# Nanobody substitutions against aspartate carbamoyltransferase

The target is bacterial aspartate carbamoyltransferase.

Target sequence: MPFDLERTTHRFSRTDTGGVQTVVADDPRDSTQITLVQQHLSAEVERFRRGDFSDPARIHGTEMPGLATLRAHGGRITITYEAVPDGARATYATDDVGLRDALHHWFDAQVSDHGPHATR

Starting nanobody, numbered sequentially along the chain: QVQLVESGGGLVQAGGSLRLSCGASGTTFILDSMGWYRQASGKQRELVASIAIGGITYYADSVKGRFTISRDNAKNTVYLQMNSLKPEDTAVYYCKAAQEFHGFLWQYWGQGTQVTVSS

Computed backbone of the complex, before any changes:
């Protein structure tokens, strides 16, 4: 984790085809934090596109909601990256209703885990 | 799944010390980030201190030099050593943990432990 996760805000918005995740630095003057967020999310999107889930190989137990589905079926999800003023955005899209519903459940779990760093 | 349980809160006189602990259960993975938030009556919850899996720490300006955060990865436990406590430190202290993987975020909160600092 190259940036300070506790000093970022993560938004998870459902869409008809999947969802949108936006990550911004809490301090818009912290250009270092913004750059690190952008670099990290861009690299993670590229790894996702390649089907490369090996980087968190130190993560034992695939008990995180949705991870097993992403490993098994991630190639059927289109992910696009874009920079935003204070951070970055990743847009997830799929034509598979089952995968879309899985993304929705995962997004809902993030928001229901109430706190200042995750919103709809 | 993942549950966070705080302990170590209580009543203490100004100038005193407390050590908060927070253990994570329901997982075998080491969490990317663990930390402490506090919420005083009538105020918004604020980040007090955080510590990443690699040991990088953050402290709010109001607690720098007085509070020390640490973690024991083998126990999936985070600690907050609070020294030189002031009445302004009175709040409910919440443990928070987070895991990030390919942009996906998992966040977990404890139920909170009350810290009261009397003058």

All structures and binding effects described here are computed, not measured.

## Design 1

The starting nanobody has no reliable pose from which to read contacts. What do p.Phe101Ser, p.Gly103Leu and p.Trp106Phe in CDR3 do?

The modelled interface improves greatly, and this design becomes the incumbent. Leu103 meets target Leu41, Glu44, Phe48 and Trp106, and its backbone hydrogen-bonds to target Gln21. Phe106 rests on target His60 and Met64, while Ser101 makes little contact. New hydrophobic packing probably helps, though no substitution is isolated.

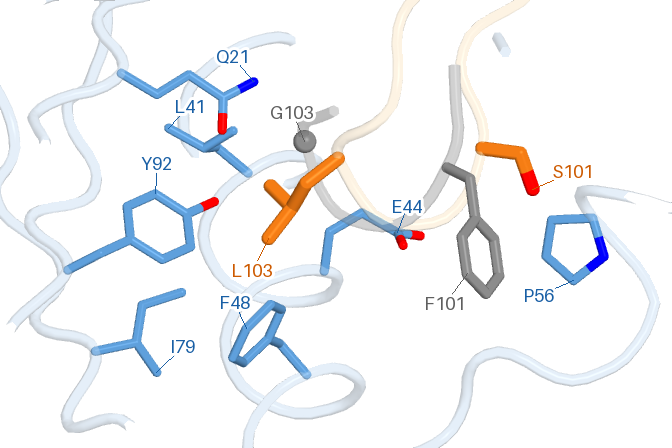
Substitutions p.Gly103Leu and p.Phe101Ser near target Leu41, Phe48 and Pro56, with old side chains gray, new ones orange and target residues blue. Only one of the repeated predictions is pictured each time, with dashes for its possible hydrogen bonds; some don't hold up in repeat predictions, and the text doesn't count them.

## Design 2

Phe104 touches target Met64, Leu67 and Trp106, and Gln107 touches target Gly115. How do p.Phe104Met and p.Gln107Arg fare?

They are predicted to weaken binding. Met104 trades target Met64 for Pro56, and Arg107 hydrogen-bonds to the target's Gln110 backbone. Contacts lost elsewhere, with target Asp4 and Leu5, may outweigh this.

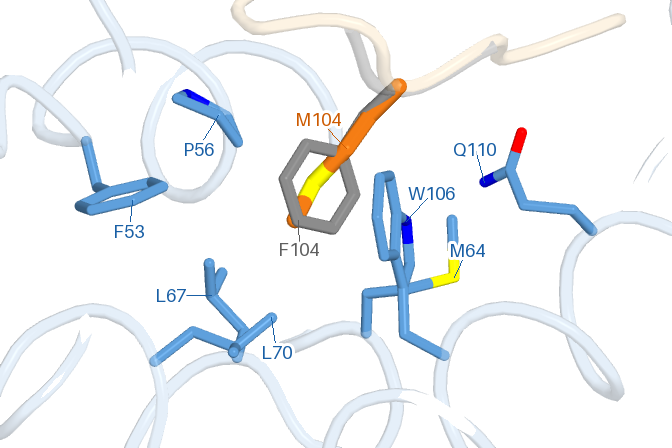
Substitution p.Phe104Met near target Pro56, Leu67 and Trp106.

## Design 3

Gln99 touches target His60, while Glu100 hydrogen-bonds to target His40 but lies near Glu44. What if p.Gln99Leu and p.Glu100Leu accompany p.Phe104Met?

This design is predicted to bind more tightly and becomes the incumbent. Leu99 meets target Ile59, Leu100 meets target Leu5, and Met104 reaches target Phe53 and Pro56. Relief of repulsion between the glutamates plausibly contributes.

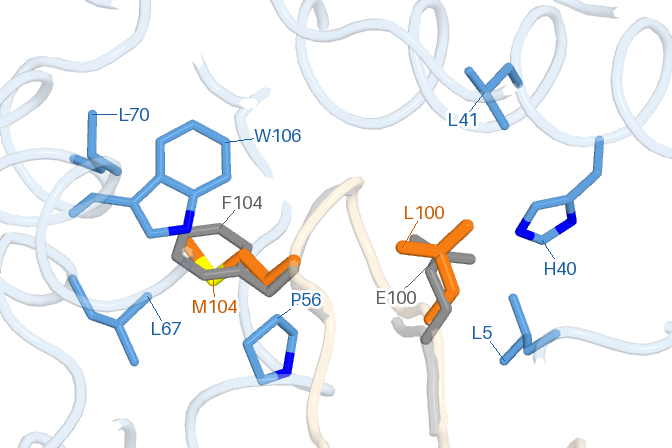
Substitutions p.Phe104Met and p.Glu100Leu near target Leu5, His40 and Pro56.

## Design 4

Ala52 in CDR2 touches target Asp4, and Gln107 grazes target His117. What comes of p.Ala52Val with p.Gln107Arg?

Predicted binding is essentially unchanged, so the incumbent stays. Val52 keeps the same partner, and Arg107 forms a salt bridge with target Asp113. The contacts do not explain the lack of gain.

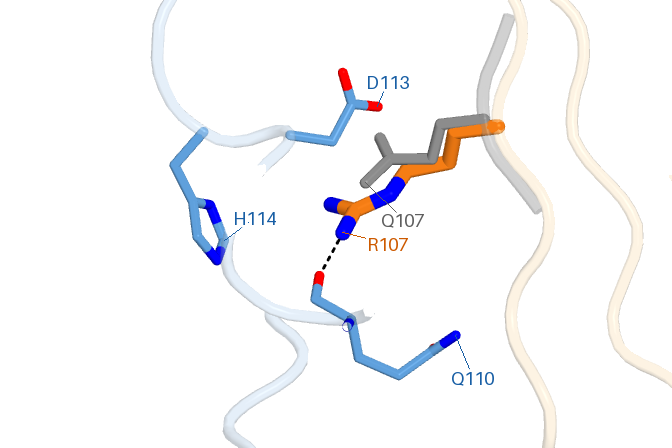
Substitution p.Gln107Arg near target Gln110, Asp113 and His114.

## Design 5

Ser50 hydrogen-bonds to target Asp4 and touches Glu6, while Ala52 also meets target Asp4. How do p.Ser50Leu and p.Ala52Phe affect binding?

The modelled interface deteriorates sharply, leaving no reliable pose. Leucine cannot replace serine's hydrogen bond, and both larger side chains may crowd this acidic stretch.

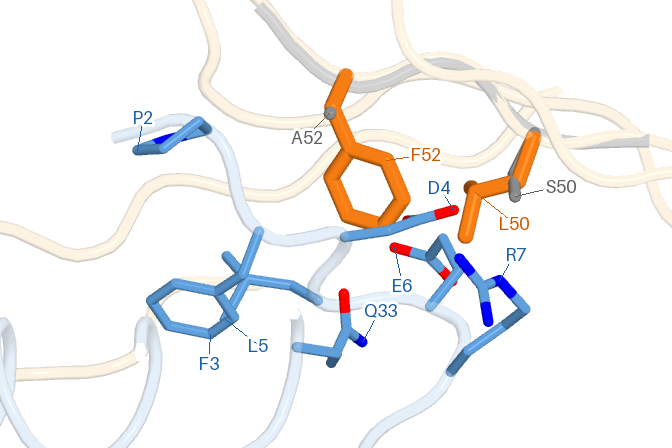
Substitutions p.Ala52Phe and p.Ser50Leu, overlaid on the earlier pose near target Asp4 and Glu6.

## Design 6

Ala98 touches target Leu5, and His102 lies against target Arg47, Asp52, Phe53 and Pro56. What follows from p.Ala98Ser and p.His102Gly?

The pair is expected to hurt. Ser98 gains a hydrogen bond to target Glu6, but Gly102 has only a backbone bond to target His40. Losing the histidine's packing is the likelier cause.

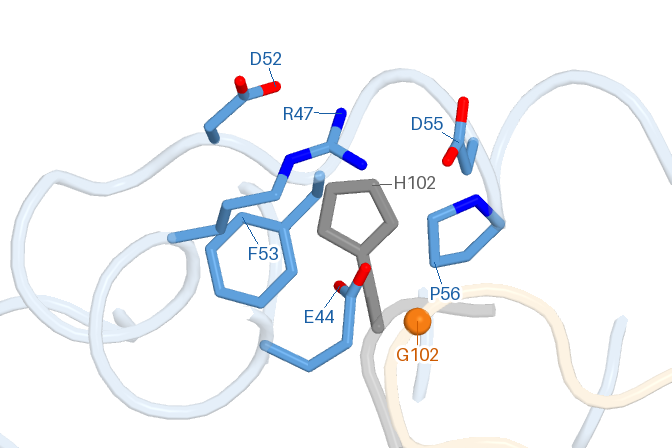
Substitution p.His102Gly near target Arg47, Asp52, Phe53 and Pro56.

## Design 7

Ile53 touches target Met1, and Phe106 covers target Pro56, Ile59, His60 and Met64. What happens with p.Ile53Leu and p.Phe106Ile?

Predicted binding becomes much weaker. Leu53 only brushes target Met1, and Ile106 retains just target His60, suggesting that this patch needs a broad ring.

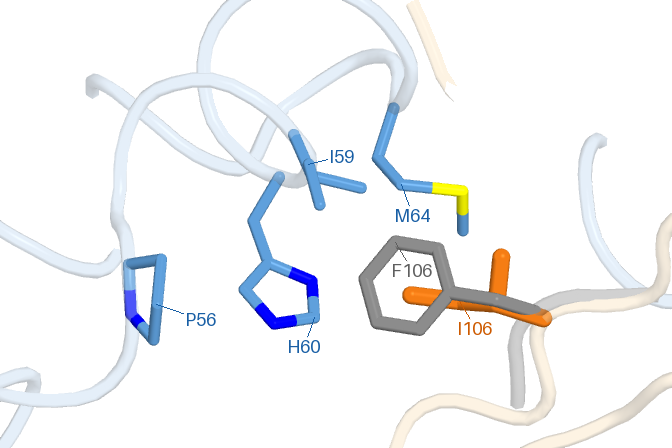
Substitution p.Phe106Ile near target Pro56, Ile59, His60 and Met64.

## Design 8

Ala52 and Ala98 touch target Asp4 and Leu5, respectively. How do p.Ala52Val and p.Ala98Ser perform together?

They are predicted to strengthen binding, and both enter the incumbent. The old contacts persist, and Ser98 again hydrogen-bonds to target Glu6. A small hydroxyl donor suits that carboxylate, although Val52 may share the credit.

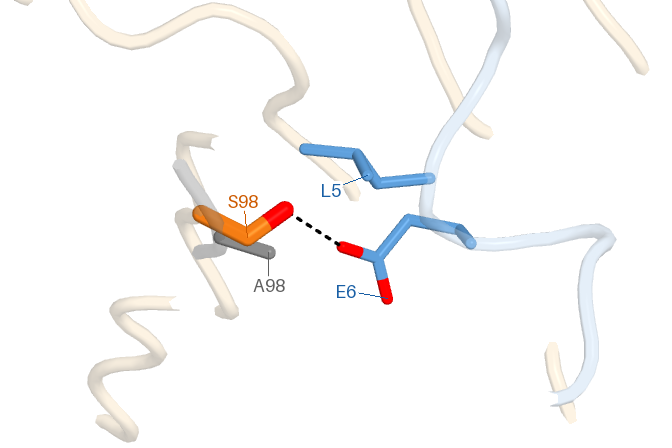
Substitution p.Ala98Ser near target Leu5 and Glu6.

## Design 9

Phe29 in CDR1 rests on target Asp55, Arg58 and Ile59, and Leu100 on target Phe3 and Leu5. What do p.Phe29Trp and p.Leu100Val bring?

They are expected to hurt badly, and no dependable pose emerges. Tryptophan may be too bulky, or valine too short to reach its partners.

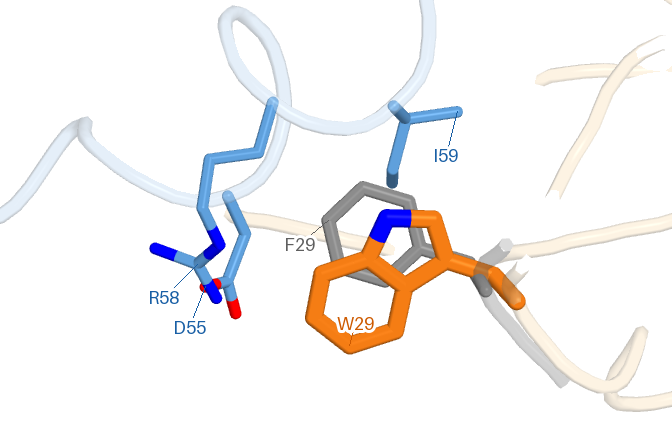
Substitution p.Phe29Trp near target Asp55, Arg58 and Ile59.

## Design 10

Val52 touches target Asp4, while Leu103 nestles against target Glu44, Val45 and Phe48. What is the effect of p.Val52Leu and p.Leu103Phe?

The modelled interface deteriorates severely, and the nanobody's placement becomes uncertain. Either enlargement could overfill a snug site.

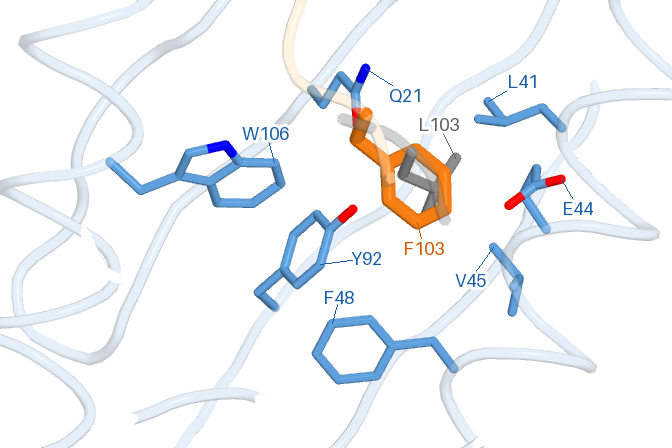
Substitution p.Leu103Phe near target Glu44, Val45 and Phe48.

## Design 11

Ile56 has no steady contact, Ser98 hydrogen-bonds to target Glu6, and Leu105 packs against target Leu5 and His10. How do p.Ile56Val, p.Ser98Gly and p.Leu105Gln fare?

This design is predicted to bind far more weakly. Val56 reaches target Met1 and Gln105 hydrogen-bonds to target His114, but Gly98 loses its bond and Ser33 lets go of target Leu5. A looser hold on the target's N-terminal segment may be responsible.

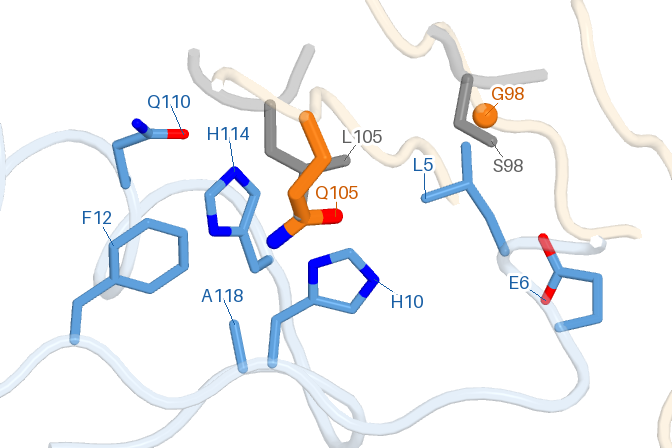
Substitutions p.Leu105Gln and p.Ser98Gly near target Leu5, Glu6 and His114.

## Design 12

His102 lies along target Arg47, Phe53 and Pro56, Leu103 against target Val45 and Phe48, and Gln107 against target His114. What results from p.His102Tyr, p.Leu103Lys and p.Gln107Leu?

Predicted binding weakens greatly, with no trustworthy pose. Burying lysine's charge in a largely hydrophobic pocket is a plausible cause.

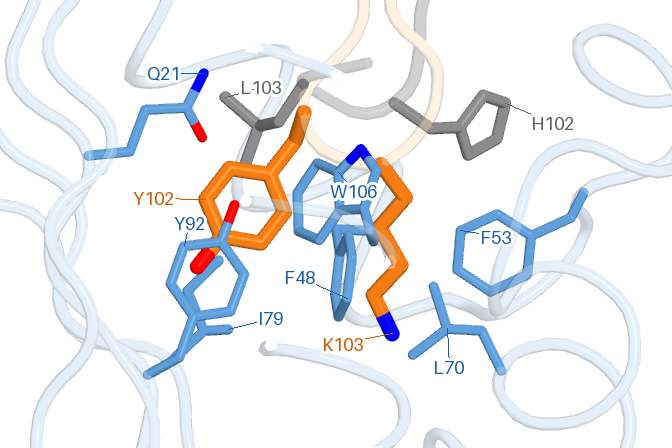
Substitutions p.His102Tyr and p.Leu103Lys, overlaid on the earlier pose near target Phe48, Phe53 and Tyr92.

## Design 13

With His102 still beside target Phe53 and Gln107 beside target His114, what do p.His102Tyr and p.Gln107Ser do?

The modelled interface deteriorates. Tyr102 keeps most of histidine's contacts, and Ser107 hydrogen-bonds to target His114, so the decline has no clear explanation. The pose survives, suggesting that tyrosine alone did not undo the previous design.

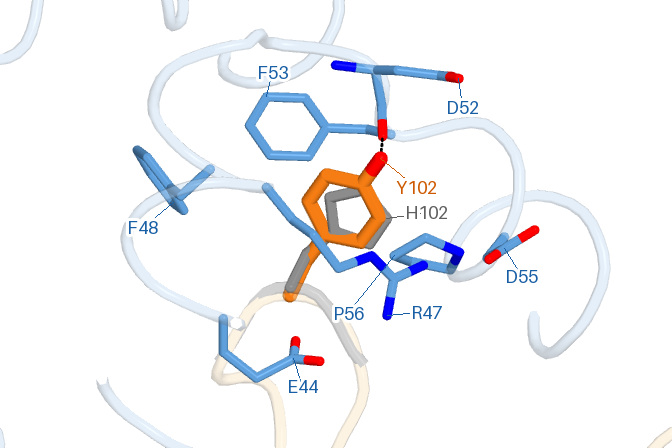
Substitution p.His102Tyr near target Arg47, Asp52 and Phe53.

## Design 14

Asp32 grazes target Pro2 and Leu5, Ser101 skims target Glu44, Arg47 and Asp55, and Leu103 packs against target Val45 and Phe48. What about p.Asp32Ile, p.Ser101Lys and p.Leu103Trp?

The combination is expected to hurt greatly and yields no reliable pose. Tryptophan may overfill the pocket, though the other substitutions could also matter.

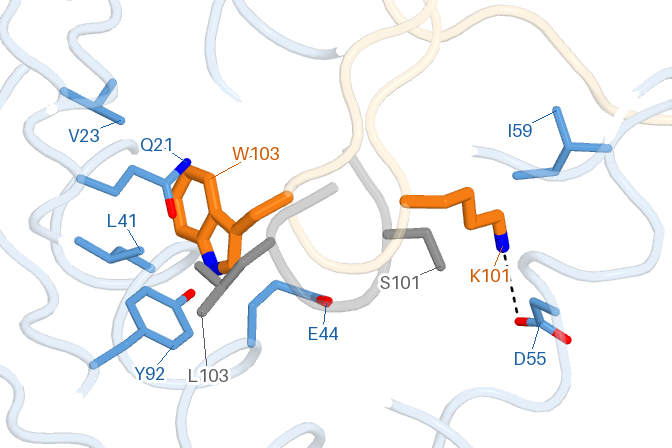
Substitutions p.Leu103Trp and p.Ser101Lys near target Leu41, Glu44 and Asp55.

## Design 15

Ile56 lacks a steady partner, and Gln107 touches target His114. How does p.Ile56Ser combine with p.Gln107Arg?

The pair is expected to help and joins the incumbent. Arg107 forms a salt bridge with target Asp113 and hydrogen-bonds to the target's Gln110 backbone. Those bonds brought no net gain in design 4, so the changed background or Ser56, itself without steady contacts, may matter too.

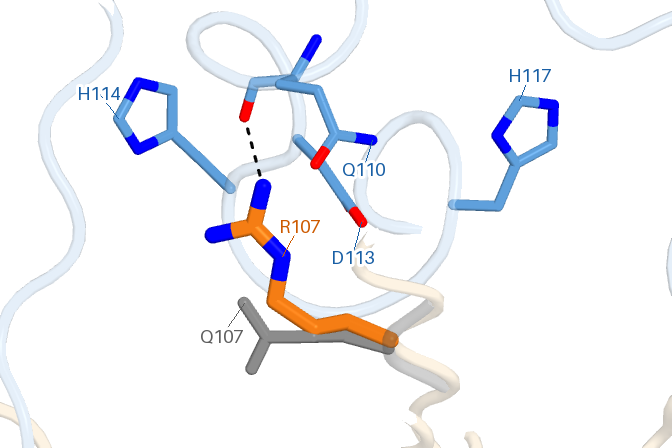
Substitution p.Gln107Arg near target Gln110, Asp113 and His114.

## Design 16

His102 hydrogen-bonds to the target's Asp52 backbone, and Leu103 touches target Glu44, Val45, Phe48 and Tyr92. What do p.His102Met and p.Leu103Ile change?

They are predicted to weaken binding substantially. Met102 loses that bond, while Ile103 leaves target Glu44, Val45 and Phe48 and loses its backbone hydrogen bonds. Isoleucine's earlier branching may fit poorly here.

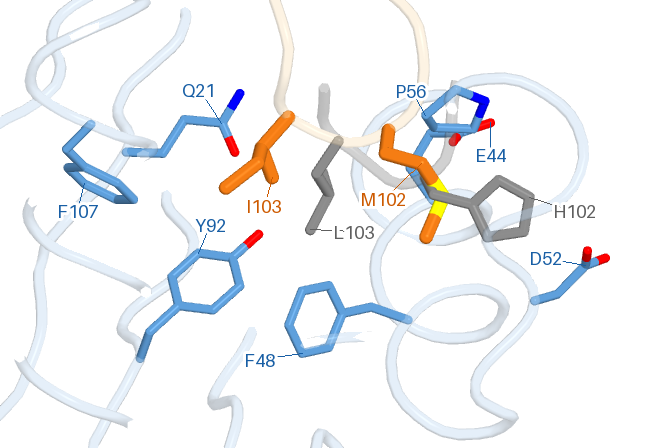
Substitutions p.Leu103Ile and p.His102Met near target Glu44, Phe48 and Asp52.

## What the predictions favor

Design 15 is the best overall, with a confidently modelled interface and far stronger predicted binding than the start.

Final sequence: QVQLVESGGGLVQAGGSLRLSCGASGTTFILDSMGWYRQASGKQRELVASIVIGGSTYYADSVKGRFTISRDNAKNTVYLQMNSLKPEDTAVYYCKASLLSHLMLFRYWGQGTQVTVSS

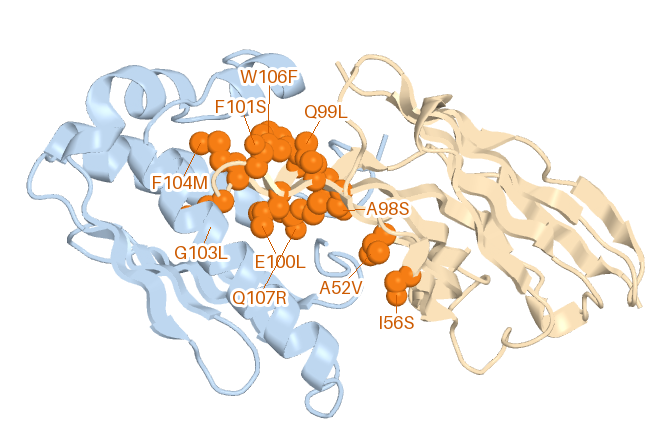
The final complex, with the target pale blue, the nanobody pale orange and side chains differing from the start as orange spheres.

CDR3 carries most of the interface. The predictions favor His102 beside target Asp52 and Phe53, Leu103 against target Val45 and Phe48, and aromatic Phe106 over target Pro56 and Met64. Hydrophobic side chains at binder positions 29, 99, 100, 104 and 105 extend the packing, and Arg107 complements target Asp113.

The target's N-terminal Asp4 and Glu6 suit small hydrogen-bond donors at binder positions 50 and 98, supported by Tyr37 and Lys96, with compact Val52 alongside.

The predictions discourage bulk at binder positions 50 and 52, an acid at 100, replacing His102 or Leu103, and removing the ring at 106. Because substitutions always came in groups, each preference remains an inference.